The target was the type III secretion chaperone SycN from Pseudoalteromonas: MTDWLESSLDGFLAKLGLPMQPWQSSPHLSLQFDGDITCEISVLDSQLMVSFLTPIVLSSQTQVLAYLTKMNPIHFQKGQFFRYHWYQNQAIVQLNLAHEEVTEIALEQAFTALLNESQTIKAL

The starting binder was a nanobody, numbered sequentially rather than by an antibody scheme: EVQLVESGGGQVETGGSLRLSCQASGSISDFLLVAWFRQRPGKEREFVATIWTESDSTTYGSSVKGRFTISRDNAKSTVYLQMNSLKPEDTAVYYCYALRLSGGSWGQGTQVTVSS

Computed backbone of the complex, before any changes:
Amino acid sequence: MTDWLESSLDGFLAKLGLPMQPWQSSPHLSLQFDGDITCEISVLDSQLMVSFLTPIVLSSQTQVLAYLTKMNPIHFQKGQFFRYHWYQNQAIVQLNLAHEEVTEIALEQAFTALLNESQTIKAL
Amino acid sequence: EVQLVESGGGQVETGGSLRLSCQASGSISDFLLVAWFRQRPGKEREFVATIWTESDSTTYGSSVKGRFTISRDNAKSTVYLQMNSLKPEDTAVYYCYALRLSGGSWGQGTQVTVSS
């Protein structure tokens, strides 16, 4: 884990009003937004994985599952390769960033892309 | 509770321009981001544009990039969507969305109709 990666992550967390994370010993962070959306950030060996987990109400699950099946395993849109999963009544959308690509602005862009896709899924 | 009020919708001819406004009851700087979405007739709601309130970083949907511009005026607690070179395909109800850590808020929407 490099100093600039930790600095970029902690700079981004500060924008969210969150404290610094001990990324070396705890390379995973889970944040709840918008009441029920969860953002998970995981620092892996060579990449950062950012995921949004969105609970889907029962009446929408068939439509959302059809959408995720159409998009899986990887779908390119908005300049990003989104990965899509389903787990325990949640739609999951993920982006990966190489460690050297991580900046505060890149994190804002990834968060925005994931939020917008998750809001699209909620509207189905 | 934060209220969002969209305005500036209406009818315009192909090639025309409109500017949508989204006025928040509180300060725009209290949000992490503000976005515009739209729902075209018979279609699902889709992303249009986003602005991050601290960095002014913006992102656009591919169908509007180069034609639409999102911006803000903190003094007026307002986010704008400048829509240029409008096409009939841009006919939709446009919704403002603003996100805080405590939750997101949606406006009621404003209709944009682009005639041939």

All structures and outcomes described here were predicted by computation, and none was measured.

The first variant combined p.Thr59Gln in CDR2 with p.Leu99Arg and p.Gly103Arg in CDR3. Leu99 had rested against target Asp34 and Phe111, while Thr59 had grazed target Thr112 and Gly103 had skirted target Asp34 and Gly35. The variant was inferior to the starting design by the score. It could not be placed reliably on the target. A charged arginine beside target Phe111 was a plausible cause, although the mutations were not separated.

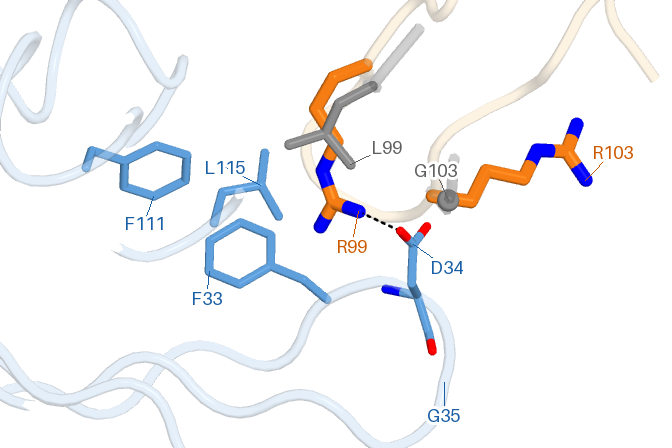
Binder mutations p.Leu99Arg and p.Gly103Arg near target Asp34, Gly35 and Phe111, with old side chains in gray, new ones in orange and target residues in blue. Throughout, dashed lines are the polar contacts of just the one model drawn; the text goes by what most predictions agree on, which may be fewer bonds.

The mutation p.Ala35Asn altered a CDR1 residue that had no persistent contact with the target. The calculation disfavored it. The binding geometry became uncertain, and no direct contact explained why; the larger, polar side chain may have disturbed the nanobody's own packing.

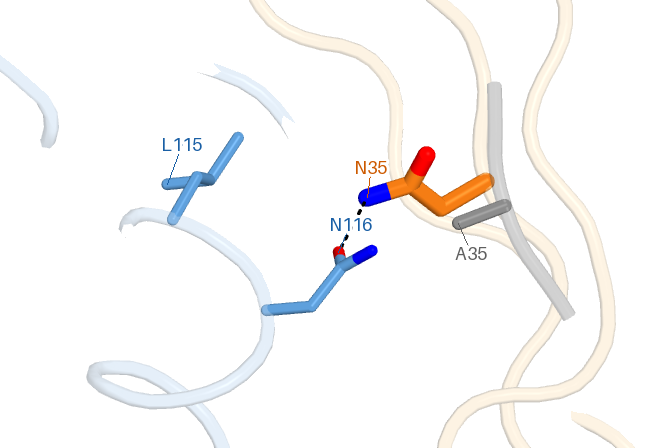
Binder mutation p.Ala35Asn with target Leu115 and Asn116.

In CDR3, p.Gly103His replaced the glycine that lightly touched target Asp34 and Gly35. It was predicted to be tolerated without benefit, and the starting design remained the running best. Histidine made the same marginal contacts, suggesting that its ring found room but no useful partner.

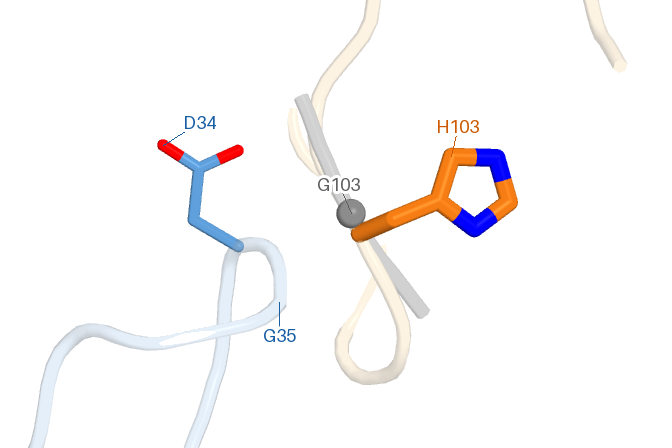
Binder mutation p.Gly103His with target Asp34 and Gly35.

The next variant carried p.Ser57Tyr in CDR2, where serine had brushed the helical target residues Ile105, Glu108 and Gln109. This mutation was expected to reduce affinity. No dependable complex emerged, possibly because the aromatic ring was too bulky to fit beside the helix.

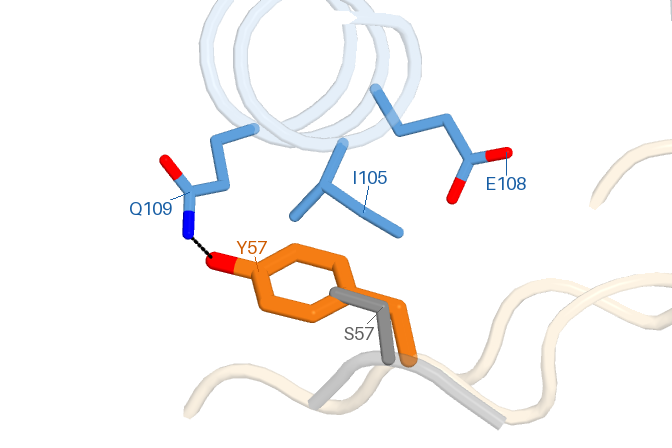
Binder mutation p.Ser57Tyr with target Ile105, Glu108 and Gln109.

The mutations p.Leu32Ile, p.Trp52Thr and p.Leu99Ala were introduced together. Leu32 in CDR1 had contacted target Leu16, and Leu99 had met target Asp34 and Phe111. Trp52 in CDR2 had lain against target Phe12, Glu108 and Phe111, with hydrogen bonds to the target's Glu108 backbone and Thr112. The combination was predicted to be damaging, and its orientation on the target was unresolved. Shrinking binder residues 52 and 99 probably removed much of the nonpolar surface facing the target's phenylalanines, but no single mutation could be blamed.

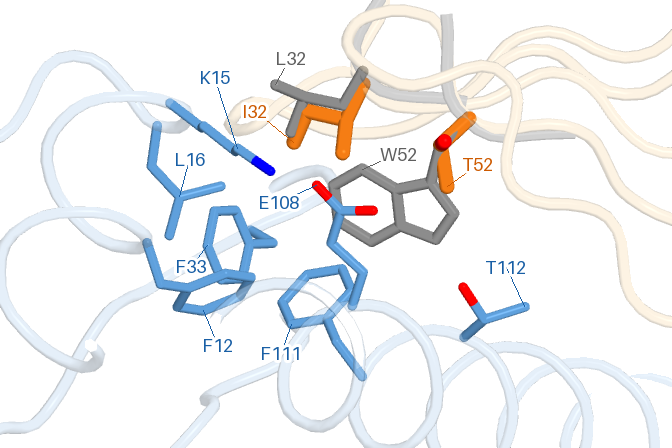
Binder mutations p.Trp52Thr and p.Leu32Ile, superimposed on the earlier design's pose, with target Phe12, Leu16, Glu108, Phe111 and Thr112.

Another variant joined p.Trp52His with the CDR3 mutations p.Ser102Gln and p.Gly104Lys. Trp52 had supplied the aromatic contacts and hydrogen bonds just described, Ser102 had lacked a stable partner, and the Gly104 backbone had hydrogen-bonded to target Asp34. The variant was disfavored by the calculation, leaving the starting design in place. Its contacts could not be assigned with confidence. The smaller, more polar histidine may have covered target Phe12 and Phe111 poorly, or lysine may have distorted the loop beside target Asp34.

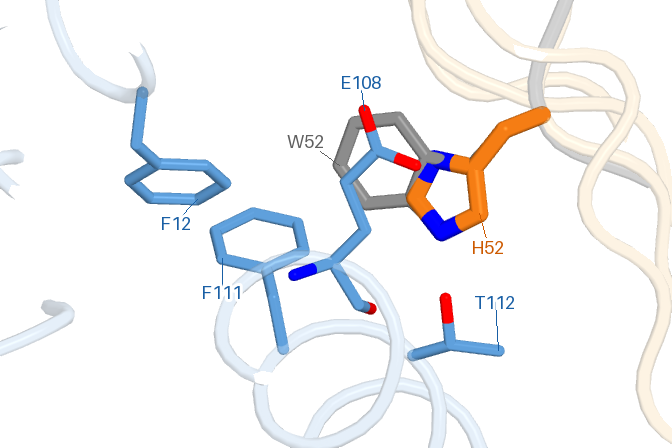
Binder mutation p.Trp52His, superimposed on the earlier design's pose, with target Phe12, Glu108, Phe111 and Thr112.

The mutation p.Leu32Ala shortened the CDR1 side chain that leaned on target Leu16. It was expected to enhance affinity, and the variant became the running best. Alanine still reached target Leu16, so its methyl group may have preserved the nonpolar contact with less crowding.

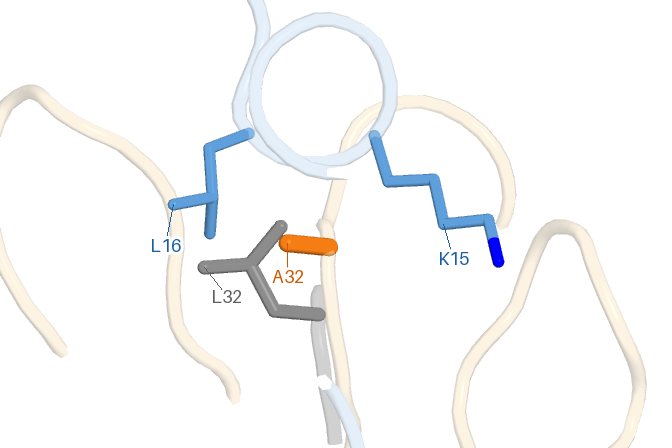
Binder mutation p.Leu32Ala with target Lys15 and Leu16.

On this background, p.Leu33Phe enlarged the adjacent CDR1 residue, which had nestled against target Phe111 and Leu115. The variant was far inferior by the score and had no well-defined binding mode. The space against this target helix probably suited leucine but could not accept a larger, rigid ring.

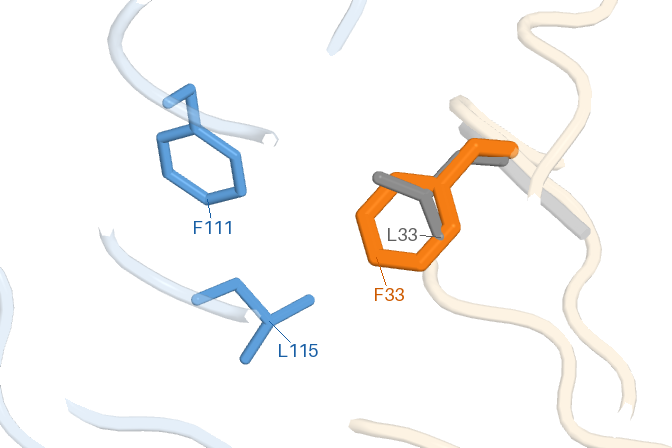
Binder mutation p.Leu33Phe with target Phe111 and Leu115.

In CDR3, p.Leu101Met replaced a leucine that contacted target Leu18 in the running best. Predicted affinity was essentially unchanged, and the mutation was not retained. Methionine touched both Leu16 and Leu18 of the target; the cost of ordering a more flexible side chain may have offset its wider reach.

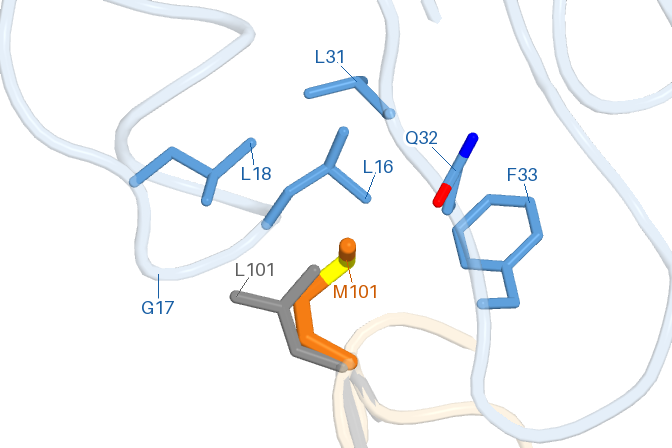
Binder mutation p.Leu101Met with target Leu16, Leu18 and Phe33.

The mutation p.Thr59Pro affected a CDR2 residue in only glancing contact with target Thr112. It was predicted to be severely damaging, and no trustworthy placement was obtained. Losing so slight a contact seemed an insufficient explanation. More likely, proline, which restricts the backbone and lacks an amide hydrogen, disrupted the local fold.

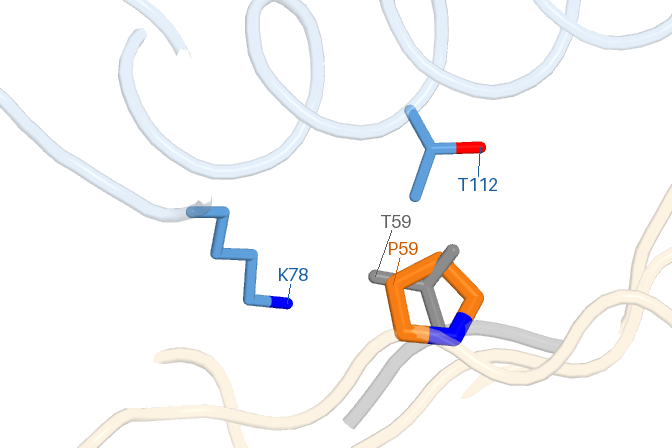
Binder mutation p.Thr59Pro with target Lys78 and Thr112.

With p.Ala32Gln, the alanine next to target Leu16 was exchanged for a longer, polar residue. The calculation disfavored this variant, so Ala32 was kept. The modelled complex was uncertain, but the result fitted a preference for a small, nonpolar side chain opposite the target leucine.

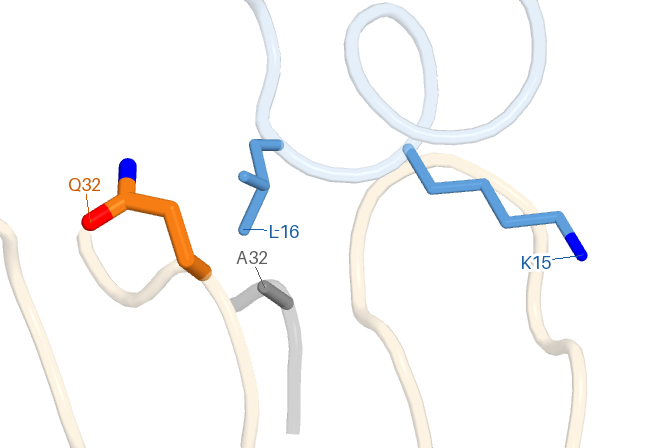
Binder mutation p.Ala32Gln with target Lys15 and Leu16.

The following variant carried p.Leu99Phe, at a CDR3 position that now contacted target Phe33 and Phe111. It was predicted to be highly advantageous and became the running best. Phe99 kept both partners and also reached target Leu115. Elsewhere, binder Arg45 gained a backbone hydrogen bond to target Thr120 and a contact with target Ala123, and binder Thr50 formed a hydrogen bond to target Asn116, while binder Glu54 lost contact with target Lys15. The ring probably filled this hydrophobic patch more completely and may have adjusted how the whole nanobody was seated.

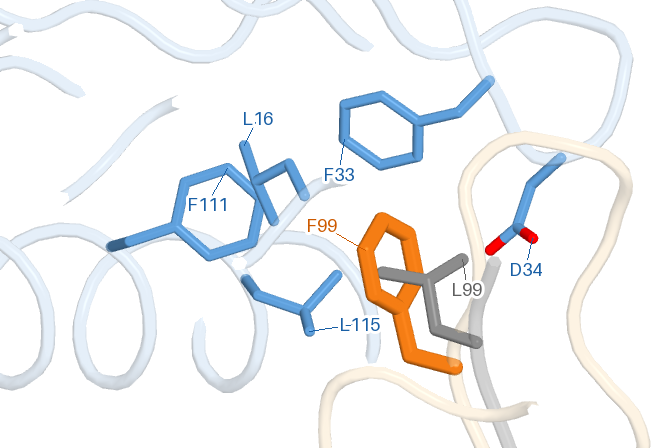
Binder mutation p.Leu99Phe with target Phe33, Phe111 and Leu115.

The mutation p.Leu101Met then recurred in the presence of Phe99, where Leu101 had adjoined target Leu16, Leu18 and Phe33. The variant was equivalent by the score and was not adopted. Methionine kept the same partners, consistent with interchangeable hydrophobic side chains at this site, although the backbone hydrogen bond from binder Arg45 to target Thr120 disappeared.

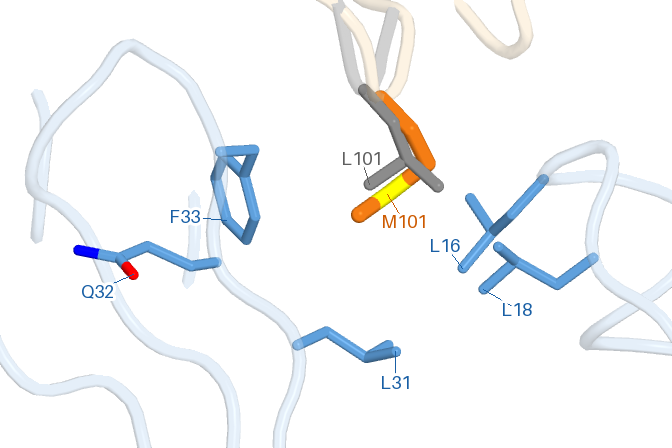
Binder mutation p.Leu101Met with target Leu16, Leu18, Leu31 and Phe33.

A further variant combined p.Ser57Thr, p.Leu101Met and p.Gly104Ser. Ser57 had grazed target Ile105 and Glu108, Leu101 had contacted target Leu16, Leu18 and Phe33, and Gly104 had made a backbone hydrogen bond to target Asp34. The calculation favored the combination, and all three mutations entered the running best. Thr57 formed a hydrogen bond to target Glu108, and Ser104 added a side-chain hydrogen bond to target Asp34 while preserving the backbone one. Met101 contacted target Leu16 and Phe33, and binder Arg45 again lost its bond to target Thr120. Because p.Leu101Met alone had been neutral, the new hydroxyl–carboxylate bonds were the likelier source of the gain, though neither was tested separately.

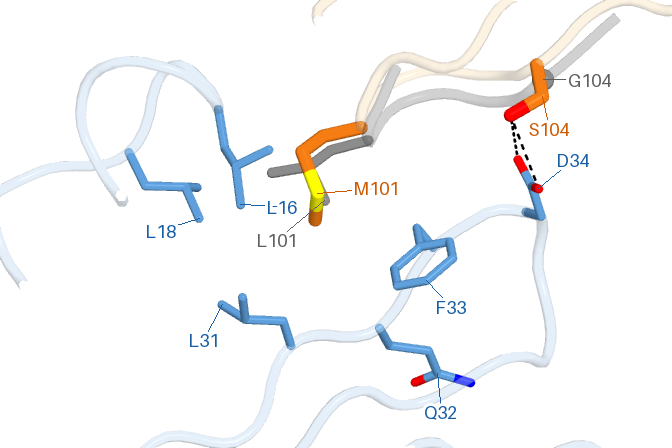
Binder mutations p.Leu101Met and p.Gly104Ser with target Leu16, Leu18, Phe33 and Asp34.

Beside the new Ser104, p.Gly103Leu replaced a glycine in faint contact with target Asp34. It was expected to reduce affinity sharply. Leu103 found no lasting partner, and the backbone hydrogen bond from Ser104 to target Asp34 was lost, although binder Leu33 gained contact with target Phe111 and binder Met101 with target Leu31. Since histidine had been tolerated here, bulk alone was an unlikely cause. Leucine may have shifted the loop, which perhaps depended more on Gly103 for flexibility once the neighboring glycine was gone.

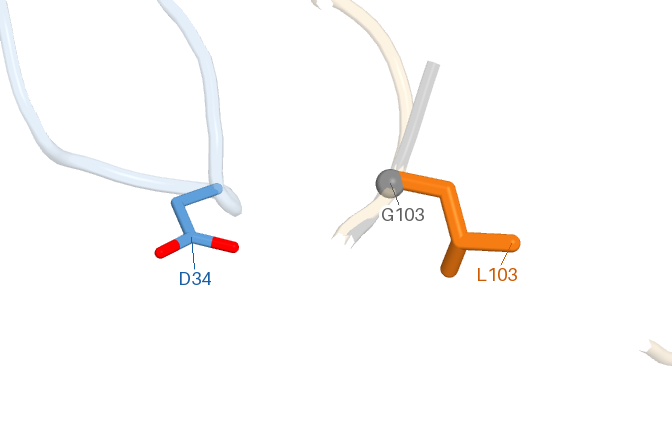
Binder mutation p.Gly103Leu with target Asp34.

In CDR1, p.Val34Met changed a residue with no consistent target contact. It was predicted to be tolerated but offered no advantage, and valine was retained. Methionine likewise did not engage the target, which probably explained the neutral result. The backbone hydrogen bond between binder Arg45 and target Thr120 reappeared without evident benefit.

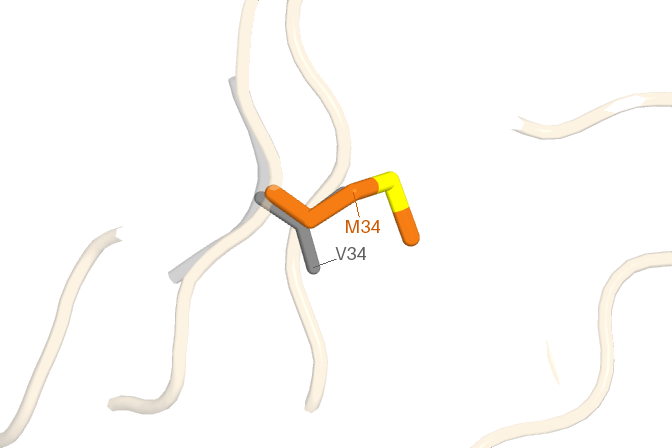
Binder mutation p.Val34Met, with no target residue near enough to be shown.

The CDR2 mutations p.Thr50Tyr and p.Glu54Asp were tested with p.Phe99Tyr in CDR3. Thr50 had sat against target Thr112, Glu54 had brushed target Lys15, and Phe99 had occupied the patch formed by target Phe33, Phe111 and Leu115. The calculation strongly disfavored this variant and gave no reliable arrangement for the complex. Tyr50 may have crowded the target helix, or Tyr99 may have buried a hydroxyl among nonpolar residues, but the individual effects remained unknown.

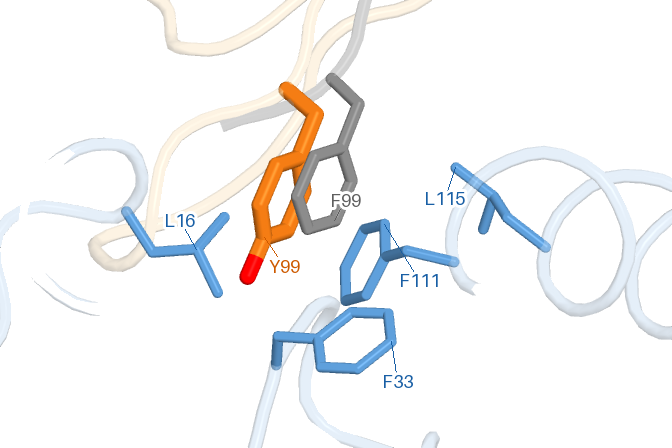
Binder mutation p.Phe99Tyr with target Leu16, Phe33, Phe111 and Leu115.

The mutation p.Ser102Glu placed a negative charge at a CDR3 position that had made no sustained contact with the target. The variant was comparable to the running best by the score and was not carried forward. Glutamate also lacked a partner, presumably because it faced the solvent.

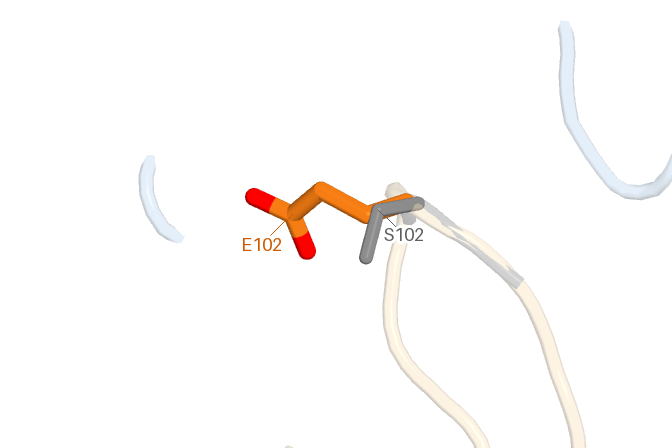
Binder mutation p.Ser102Glu, with no target residue near enough to be shown.

The best design overall carried p.Leu32Ala, p.Ser57Thr, p.Leu99Phe, p.Leu101Met and p.Gly104Ser. It was far superior to the starting design by the score, and its interface was predicted with confidence.

Its sequence was: EVQLVESGGGQVETGGSLRLSCQASGSISDFALVAWFRQRPGKEREFVATIWTESDTTTYGSSVKGRFTISRDNAKSTVYLQMNSLKPEDTAVYYCYAFRMSGSSWGQGTQVTVSS

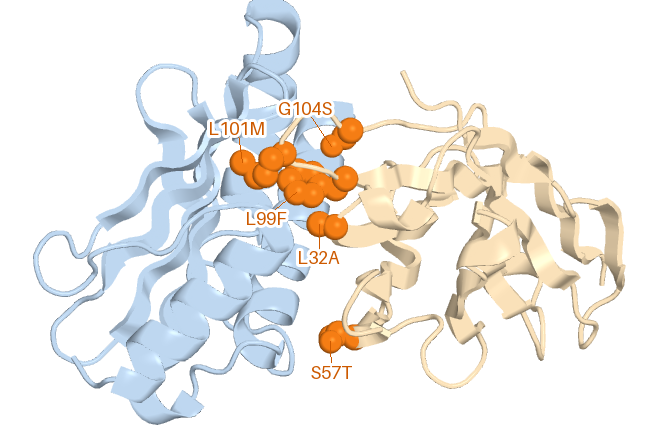
The whole final complex, with the target in pale blue, the binder in pale orange and side chains that differ from the start as orange spheres.

Taken together, the predictions favored a binder that covered the hydrophobic surface of SycN with closely fitted side chains. Binder Trp52 met target Phe12, Leu16, Glu108 and Phe111 and hydrogen-bonded to target Thr112, while phenylalanine at binder position 99 bridged target Phe33, Phe111 and Leu115. Around these, the binder was best served by leucine at 33, a small alanine at 32, and either leucine or methionine at 101. Hydroxyl side chains suited the target's acidic residues, with binder Ser55 and Thr57 bonding to Glu108 and binder Ser104 to Asp34. Binder Thr50 and Tyr97, with framework residues Phe37, Glu44, Arg45, Phe47 and Trp106, extended the interface along the target from Thr112 to Leu124.

The predictions disfavored the aromatic rings tried at binder positions 33 and 57, as well as glutamine at 32, asparagine at 35, proline at 59, and leucine at 103 beside Ser104. They also weighed against replacing Trp52 or placing a small, polar or charged residue at 99, although those mutations were seen only in combination with others.